# A nanobody against a phage head-tail adapter protein

The binder covers a patch of strands and neighboring loops on a head-tail adapter protein from a Bacillales phage, a surface that mixes hydrophobic side chains with charged ones.

Target sequence: MNEEFPHHVEFQIVGKVPDGGGGYKEDWVTVLDFNGFLDTPNSQELFQAQQLNYTLDRNLFYPYRTDVKEQMRCLFRYDSTVETYELVSKPQDQGGQRETMKLMLKLVPNG

Starting nanobody: QVQLQESGGGLEQAGDSLRLSCAASGLTSRVYAMGWFRQAPGKEREFVAYIPVNTGRAYYTNSVKGRFTISRDNAKNTVYLQMNSLKPEDTAVYYCAREAEILASVDAEDYTYWGQGTQVTVSS

In silico complex, binder last:
């Protein structure tokens, strides 16, 4: 049971995929999918984001890994809903312990 | 330095199956992209399939989708191309390629490391 990381997320980069007509098109390509914990920033984080003039909508926590990159976007799918997020900054290794990553996300309005 | 070795090529009849292997050795990164390409005589090398990151999904060119699949054996650092329902137009030298970072590309020039190739011949 994965109670610590209950949310399934996908990460995408821009790349080429088959277009269905024998050629290729540029599109968002899912490169990773795994479980994390999608959480709400606390009041202090929201205040700091406001002071530094950036948007912070969610924090994603996930087991240590190094393959999530800033140019990706993050998708969260549940039921028939898809939420799309941009990465605000590089993923952070919490405490440098190589245990849990923290990733700040900004929601992209209605895909 | 990454070294790649393809194997498993051979002569088959149309409708048969064949599995290619791509074993990697040397200094390997934990995060890598991988591609399969093929080149028929007198033609340019063409894209067959790629995995943008070794922990993720595979993508295929339309002419092989549904017939070819990639699988992996992490313990052996080996990637396979399962080729079912072979056709004469699949006749080519098949190459595996790797990049030491995430890459979603159908262009051979974007891949740094290459194997020597393995011949697949499919007769009518």
């Amino acid at each position: 049971m994965n109670e610590e990381f209950p949310h399934h997320v996908e990460f995408q980069i821009v790349g080429k995929v088959p277009d269905g007509g024998g050629g290729y098109k540029e599109d968002w390509v899912t490169v990773l999918d795994f479980n994390g914990f999608l959480d709400t920033p606390n009041s202090q984080e929201l205040f700091q984001a406001q002071q530094l003039n950036y948007t912070l909508d969610r924090n994603l926590f996930y087991p240590y890994r190094t393959d999530v990159k800033e140019q990706m976007r993050c998708l969260f799918r549940y039921d028939s809903t898809v939420e799309t997020y941009e990465l605000v900054s590089k993923p952070q290794d919490q405490g440098g312990q190589r245990e849990t990553m923290k990733l700040m996300l900004k929601l992209v309005p209605n895909g | 330095q990454v070294q790649l070795q393809e194997s498993g090529g051979g002569l088959e009849q149309a409708g048969d199956s064949l599995r290619l292997s791509c074993a990697a050795s040397g200094l390997t990164s934990r995060v890598y992209a991988m591609g399969w390409f093929r080149q028929a005589p007198g033609k340019e090398r063409e894209f067959v399939a790629y995995i943008p990151v070794n922990t993720g999904r595979a993508y295929y060119t339309n002419s092989v989708k549904g017939r070819f699949t990639i699988s992996r054996d992490n313990a052996k650092n080996t990637v396979y191309l399962q080729m079912n329902s072979l056709k004469p137009e699949d006749t080519a030298v098949y190459y595996c390629a790797r990049e030491a970072e995430i890459l979603a590309s159908v262009d051979a020039e974007d891949y740094t490391y290459w194997g020597q190739g393995t011949q697949v011949t499919v007769s009518s």

Numbering runs sequentially along each chain, without an antibody scheme. Every structure and outcome here comes from computational prediction, and nothing is measured in the lab. Each variant is compared with the parent sequence, the best design so far. Mutations are always in the binder, and target residues are identified as such.

## 1. G56->S

G56->S in CDR2 is predicted to bind worse. Glycine grazes target V31, while serine finds no lasting partner. The pose shifts, costing R57 its salt bridge to target D33 and Y59 its hydrogen bond to the target T30 backbone. The loop may need glycine's backbone freedom.

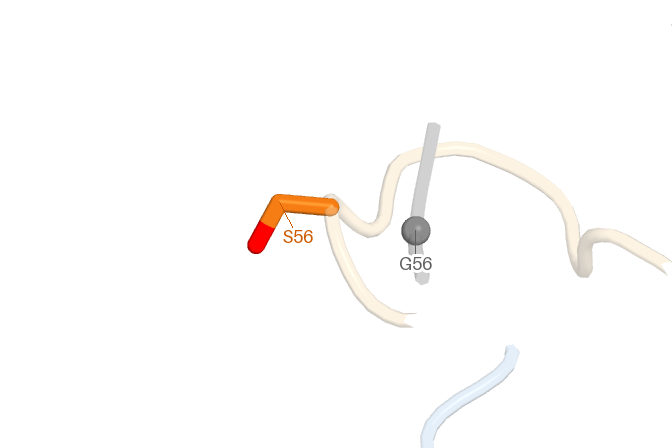
G56->S, with the old side chain gray and the new one orange; target residues, blue in close-ups, are too distant to appear. Throughout, dashed lines are the polar contacts of just the one model drawn; the text counts only contacts that most of the models share.

## 2. P52->K, R57->N

This CDR2 pair is strongly disfavored by the calculation. In the parent sequence, P52 rests on target V31, and R57 forms salt bridges with target E10 and D33. The variant cannot be placed reliably. A charge beside valine and a neutral amide facing two acids are both plausible causes.

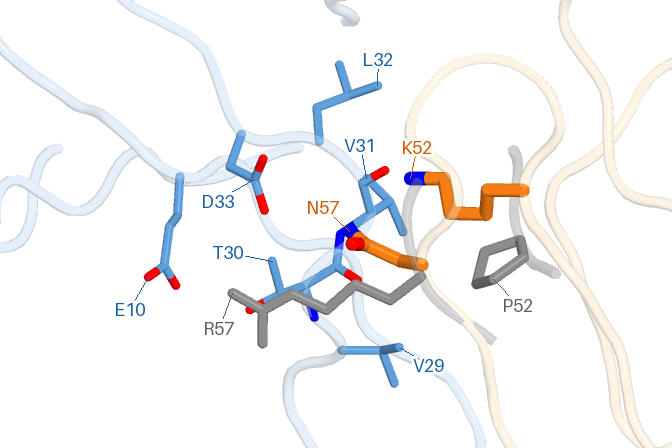
P52->K and R57->N near target E10, V31 and D33.

## 3. R57->K, Y59->Q

Together, these CDR2 mutations are expected to hurt. Lysine keeps the salt bridge to target E10 but misses D33. Glutamine only brushes target P18, giving up tyrosine's packing on target V17 and V29 and its hydrogen bond to the T30 backbone. The smaller side chains seem to cover less of the strands, and the pose moves.

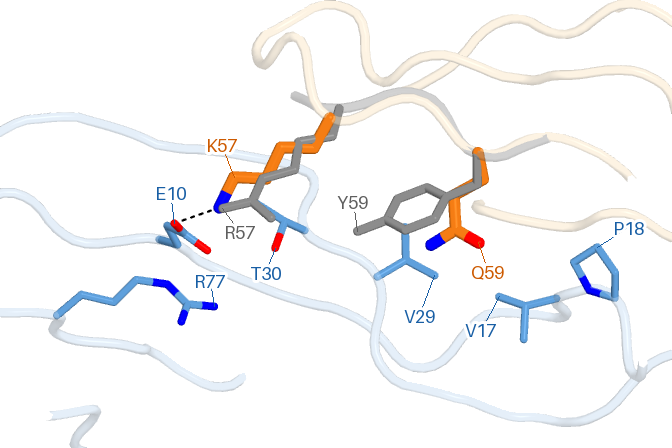
R57->K and Y59->Q with target E10, V17, P18, V29 and T30.

## 4. Y50->R, Y59->V

These CDR2 changes are predicted to impair binding severely. They replace one tyrosine that hydrogen-bonds to the target K16 backbone and another that lies against target V17 and V29. No dependable pose emerges, and the two effects cannot be separated here.

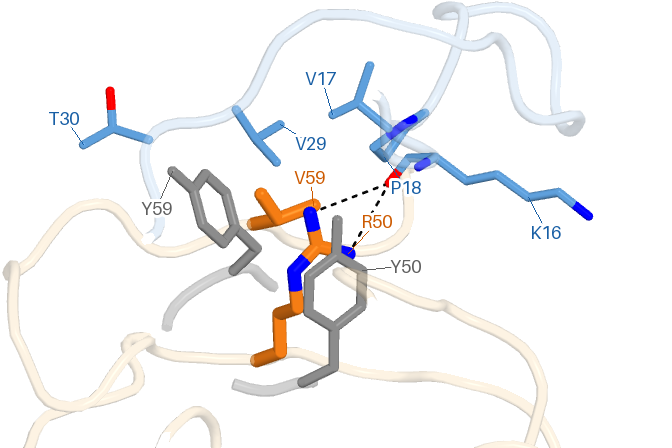
Y50->R and Y59->V beside target K16, V17 and V29.

## 5. Y50->F, T55->V, G56->I, L103->E

Three CDR2 mutations and one in CDR3 are computed to be highly unfavorable, leaving the binding mode uncertain. Y50 and T55 lose the hydroxyls that bond to the target K16 backbone and to target D67. Isoleucine also restricts the backbone at 56, and glutamate introduces charge near target I13. Any of these could contribute.

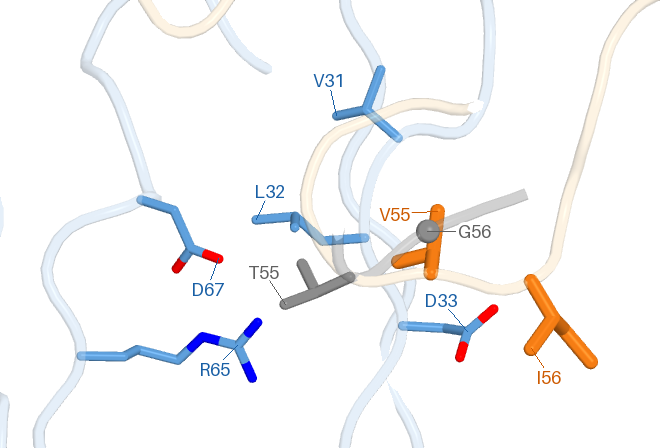
T55->V and G56->I near target V31, L32, D33 and D67.

## 6. N54->G

N54->G in CDR2 leaves predicted binding about the same. Asparagine has no persistent contact, and glycine only skims target D33. As the pose shifts, I102 gains packing on target L32 while R57 loses target T30 and D33. The side chain appears dispensable, but the parent sequence stays.

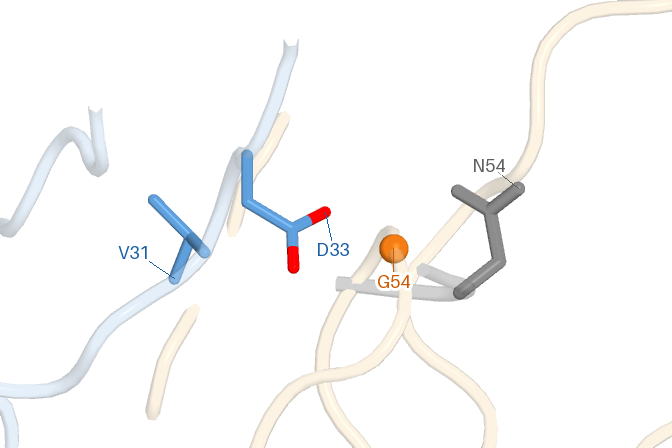
N54->G next to target V31 and D33.

## 7. P52->L, N54->G, I102->L, D107->V

These mutations, two each in CDR2 and CDR3, are favored by the calculation and form the new parent sequence. L52 spans target V29 and V31, where proline packed only on V31. G54 makes glancing contact. L102 settles against target I13, K69, Q71 and M72, whereas isoleucine made only faint contacts. V107 trades a salt bridge with target K16 for packing on K16 and Y24.

Fuller nonpolar contact probably explains the gain. Only N54->G has been tried alone, with little effect, so the credit remains shared. In the shifted pose, Y32 of CDR1 engages target D67 and M72.

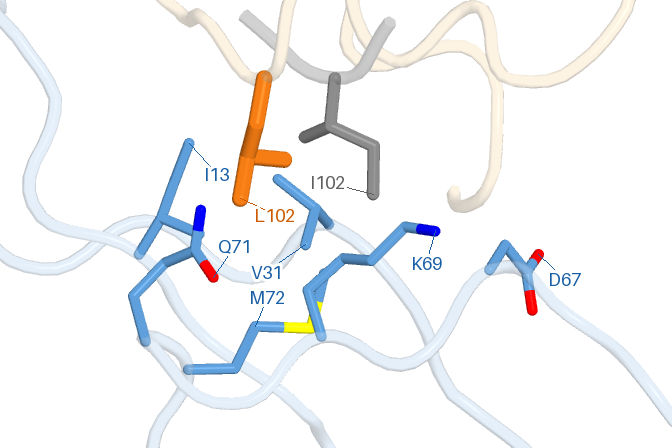
I102->L among target I13, K69, Q71 and M72.

## 8. T55->E, R57->N

This CDR2 pair is predicted to bind much worse. In the new parent sequence, T55 hydrogen-bonds to the target T30 backbone and packs on target T30, V31 and L32. Glutamate instead brings negative charge close to target E10 and D33, while N57 loses arginine's contacts with T30. Adding an acid and removing a base likely makes this acidic patch repulsive.

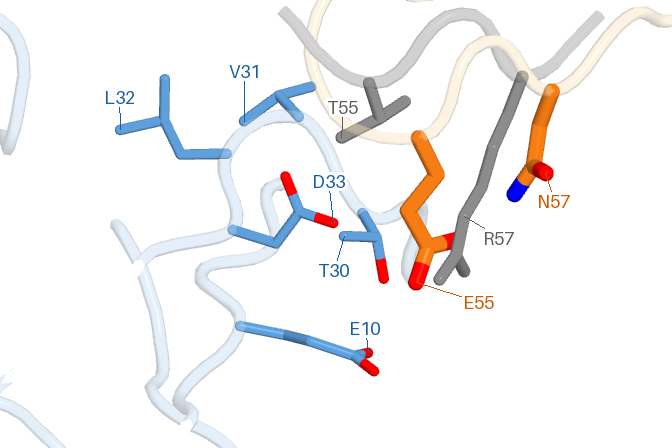
T55->E and R57->N facing target E10, T30 and D33.

## 9. S105->A

S105->A in CDR3 is expected to hurt considerably. Serine lies against target K16, alanine hardly reaches it, and neighboring V106 loses its backbone hydrogen bond to K16. Since only a hydroxyl is removed, that group may help hold the loop in shape for pairing with the target strand.

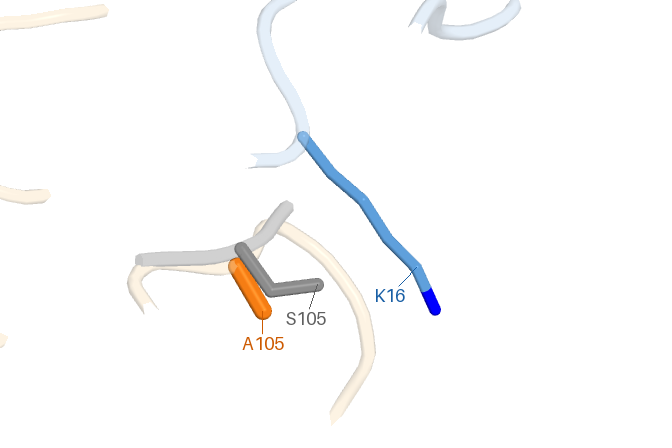
S105->A beside target K16.

## 10. T55->L, V106->Y

The calculation strongly disfavors this CDR2 and CDR3 combination and finds no trustworthy pose. Leucine lacks threonine's hydroxyl at the site facing target T30. V106 pairs with the target K16 backbone and nestles among target K16, V17, P18 and Y24, a space that may be too tight for tyrosine.

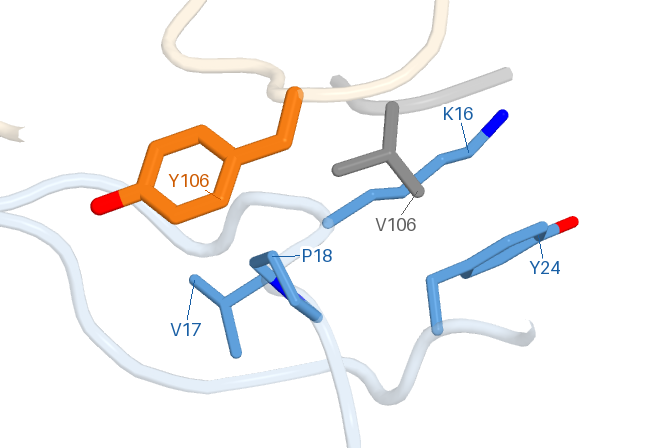
V106->Y among target K16, V17, P18 and Y24.

## 11. Y50->R

On its own, this CDR2 mutation is predicted to impair binding sharply, with no reliable placement. Tyrosine hydrogen-bonds to the target K16 backbone. A flexible, charged arginine is probably a poor substitute for a rigid ring that positions a hydroxyl there. This change could suffice to explain variant 4.

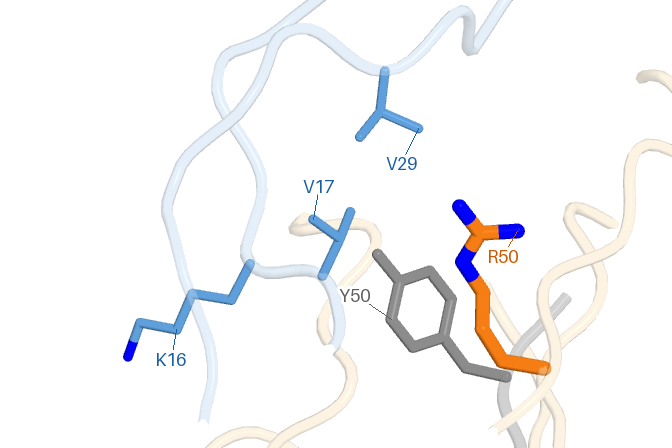
Y50->R near target K16, V17 and V29.

## 12. T55->F, A104->Y, V106->E, D110->Q

One CDR2 mutation and three in CDR3 are computed to be very unfavorable, and the pose is unresolved. Aromatic rings replace small residues that bond to the backbones of target T30 and K16. Glutamate puts charge into V106's largely nonpolar site, and glutamine cannot keep D110's salt bridge to target K16. No single cause can be picked out.

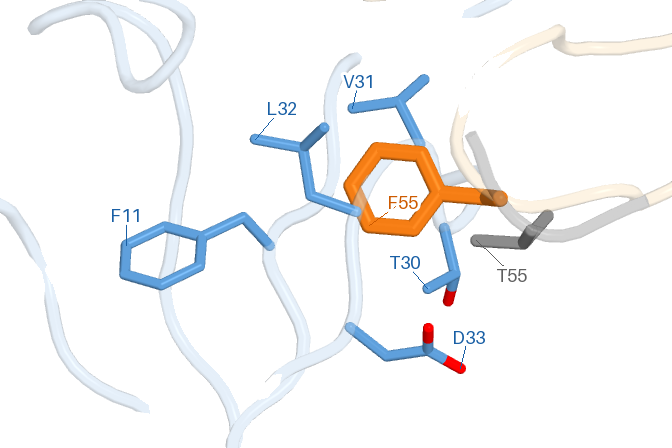
T55->F against target T30, V31, L32 and D33.

## 13. Y32->F, T55->R

These CDR1 and CDR2 mutations are predicted to bind far worse. F32 keeps target V31 and M72 but loses both packing and a hydrogen bond at target D67. R55 gains salt bridges to target E10 and D33, yet gives up threonine's bond to the target T30 backbone and its packing on V31 and L32. Complementary charge apparently does not repay these losses.

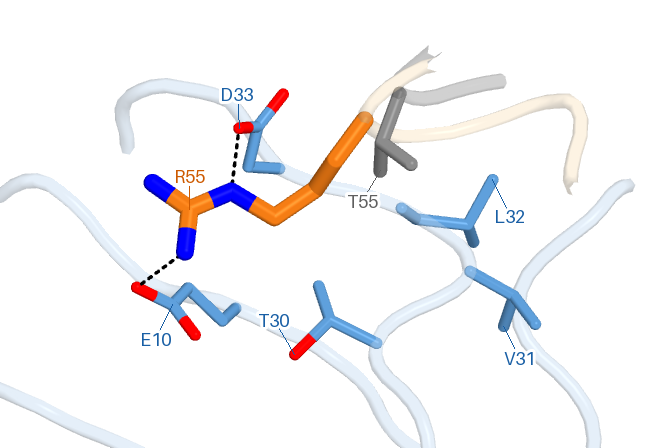
T55->R with target E10, T30 and D33.

## 14. R30->S, L103->T

This CDR1 and CDR3 pair is predicted to improve binding and is carried forward. S30 sits against target D67, replacing arginine's hydrogen bond to target T66. Position 103 only grazes target I13 before and after. A short side chain may suit the target loop better, though the contacts do not clearly account for the gain.

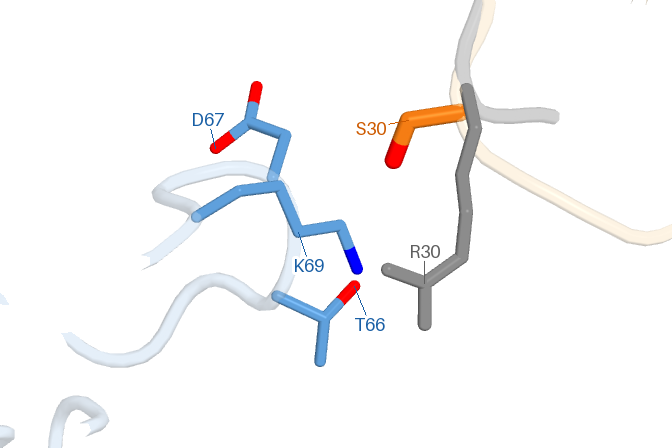
R30->S near target T66, D67 and K69.

## 15. L52->S, A104->V, V107->D, T112->D

This set, one in CDR2 and three in CDR3, is expected to hurt greatly. S52 swaps packing on target V29 for a hydrogen bond to the target T30 backbone, which T55 no longer makes. V104 adds contact with target I13 and V29. D107 exchanges packing on target K16 and Y24 for a K16 salt bridge, and position 112 remains without a partner. Y50 also loses its bond to the target K16 backbone, suggesting that the new contacts disturb more valuable ones.

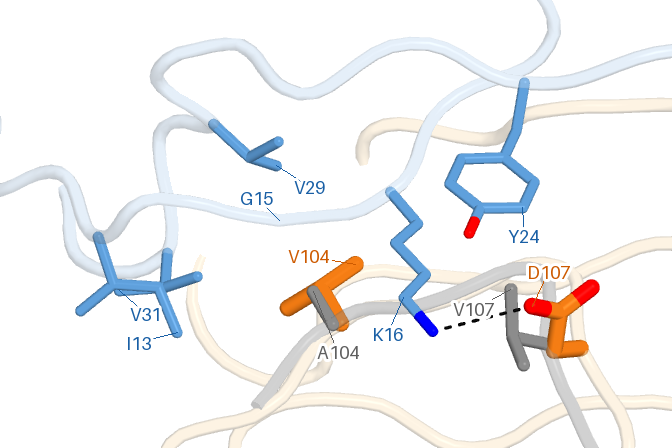
A104->V and V107->D with target I13, K16, Y24 and V29.

## 16. L102->I, T103->R, A104->V, V107->D

These CDR3 mutations are disfavored by the calculation. I102 lets go of target M72, R103 remains marginal at target I13, and V104 adds packing on I13. D107 forms a salt bridge with target K16 but leaves Y24. T55 again loses its bond to the target T30 backbone, and S105 comes off K16. The bulkier residue at 104 may nudge the binder out of place.

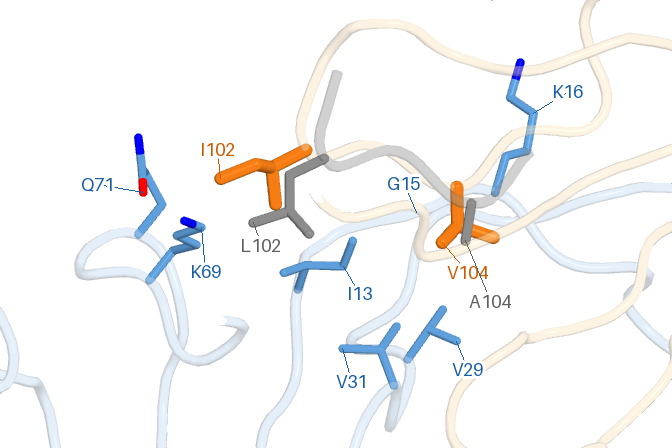
L102->I and A104->V near target I13, V29, K69 and Q71.

## 17. L52->P, L102->I, A104->V, D110->E

One CDR2 and three CDR3 changes are predicted to weaken binding substantially. P52 contacts target V31 instead of V29, I102 misses target M72, and E110 preserves the salt bridge to target K16. V104 packs on target I13 and V29, while T55 loses target T30 and V31. Every variant with V104 breaks T55's hydrogen bond, which hints at crowding, although the mutation is never isolated.

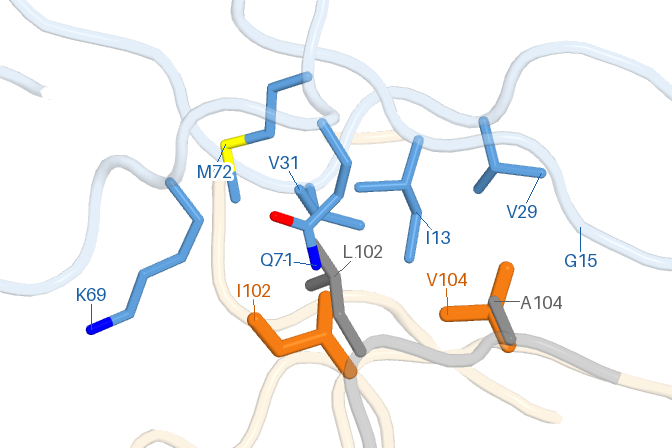
L102->I and A104->V with target I13, V29 and M72.

## 18. Y59->F, L102->E, A104->L, S105->Y

The calculation heavily disfavors this CDR2 and CDR3 set, yielding no credible pose. Y59, which lies on target V17 and P18, loses its hydroxyl. Glutamate brings charge to leucine's site by target I13 and M72, and large side chains replace A104 and S105 along target K16. Crowding and poorly solvated charge are both possible explanations.

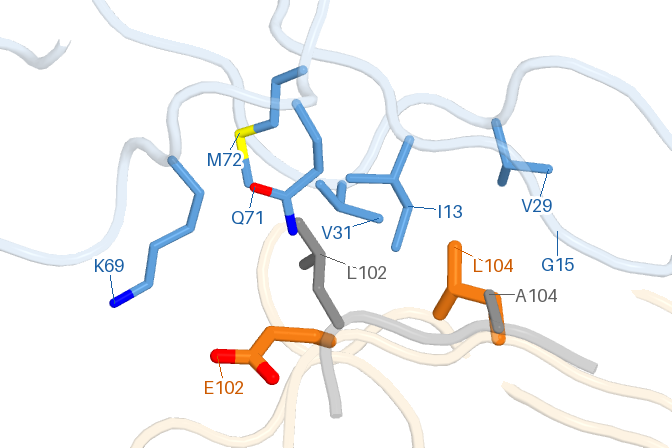
L102->E and A104->L near target I13, V29, K69 and M72.

## 19. E99->S

E99->S in CDR3 is predicted to bind better and is kept. Neither residue makes a stable target contact, so the effect is presumably indirect, perhaps through loop shape or reduced negative charge. CDR1 readjusts: S30 hydrogen-bonds to target D67 and binder V31 packs on target V31 and L32, while Y32 loses its bond to the D67 backbone.

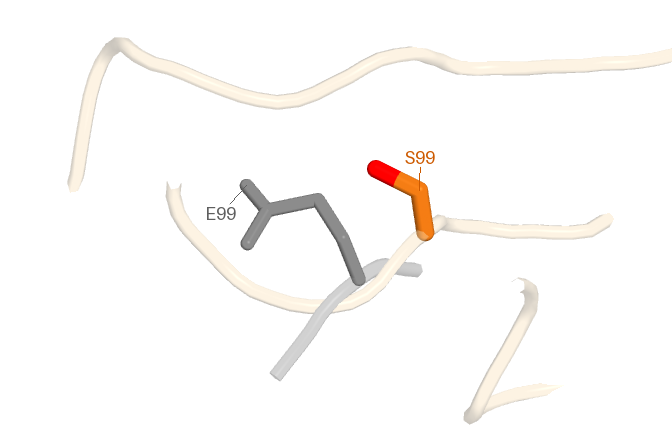
E99->S, with no target residue near enough to be drawn.

## What the target wants from a binder

Variant 19 is the best overall, predicted to bind far better than the start and with a confidently modelled interface. It carries R30->S, P52->L, N54->G, E99->S, I102->L, L103->T and D107->V.

Final sequence: QVQLQESGGGLEQAGDSLRLSCAASGLTSSVYAMGWFRQAPGKEREFVAYILVGTGRAYYTNSVKGRFTISRDNAKNTVYLQMNSLKPEDTAVYYCARSAELTASVVAEDYTYWGQGTQVTVSS

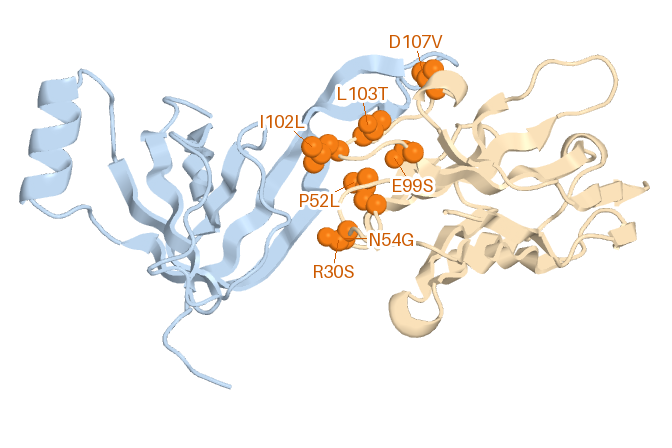
The final complex, with the target pale blue, the binder pale orange and the side chains changed from the start as orange spheres.

The predictions favor a binder built around target K16. Y50, A104 and V106 hydrogen-bond to its backbone, S105 and V107 rest against it, and D110 pairs with its charge. Single mutations directly support tyrosine at 50, serine at 105, glycine at 56 and, away from the contacts, serine over glutamate at 99.

The other preferences are inferred from combined changes. Medium nonpolar side chains suit position 52 on target V29 and V31, 102 by target K69, and 106 and 107 by target Y24. Y59 covers target V17, P18 and V29. Threonine at 55 offers both hydrogen bonding and compact packing at target T30, arginine at 57 answers target E10, and serine at 30 meets target D67.

The calculations argue against bulk at 104 to 106, acid near target E10 and D33, and giving up close packing or bonds to the target backbone for an extra salt bridge.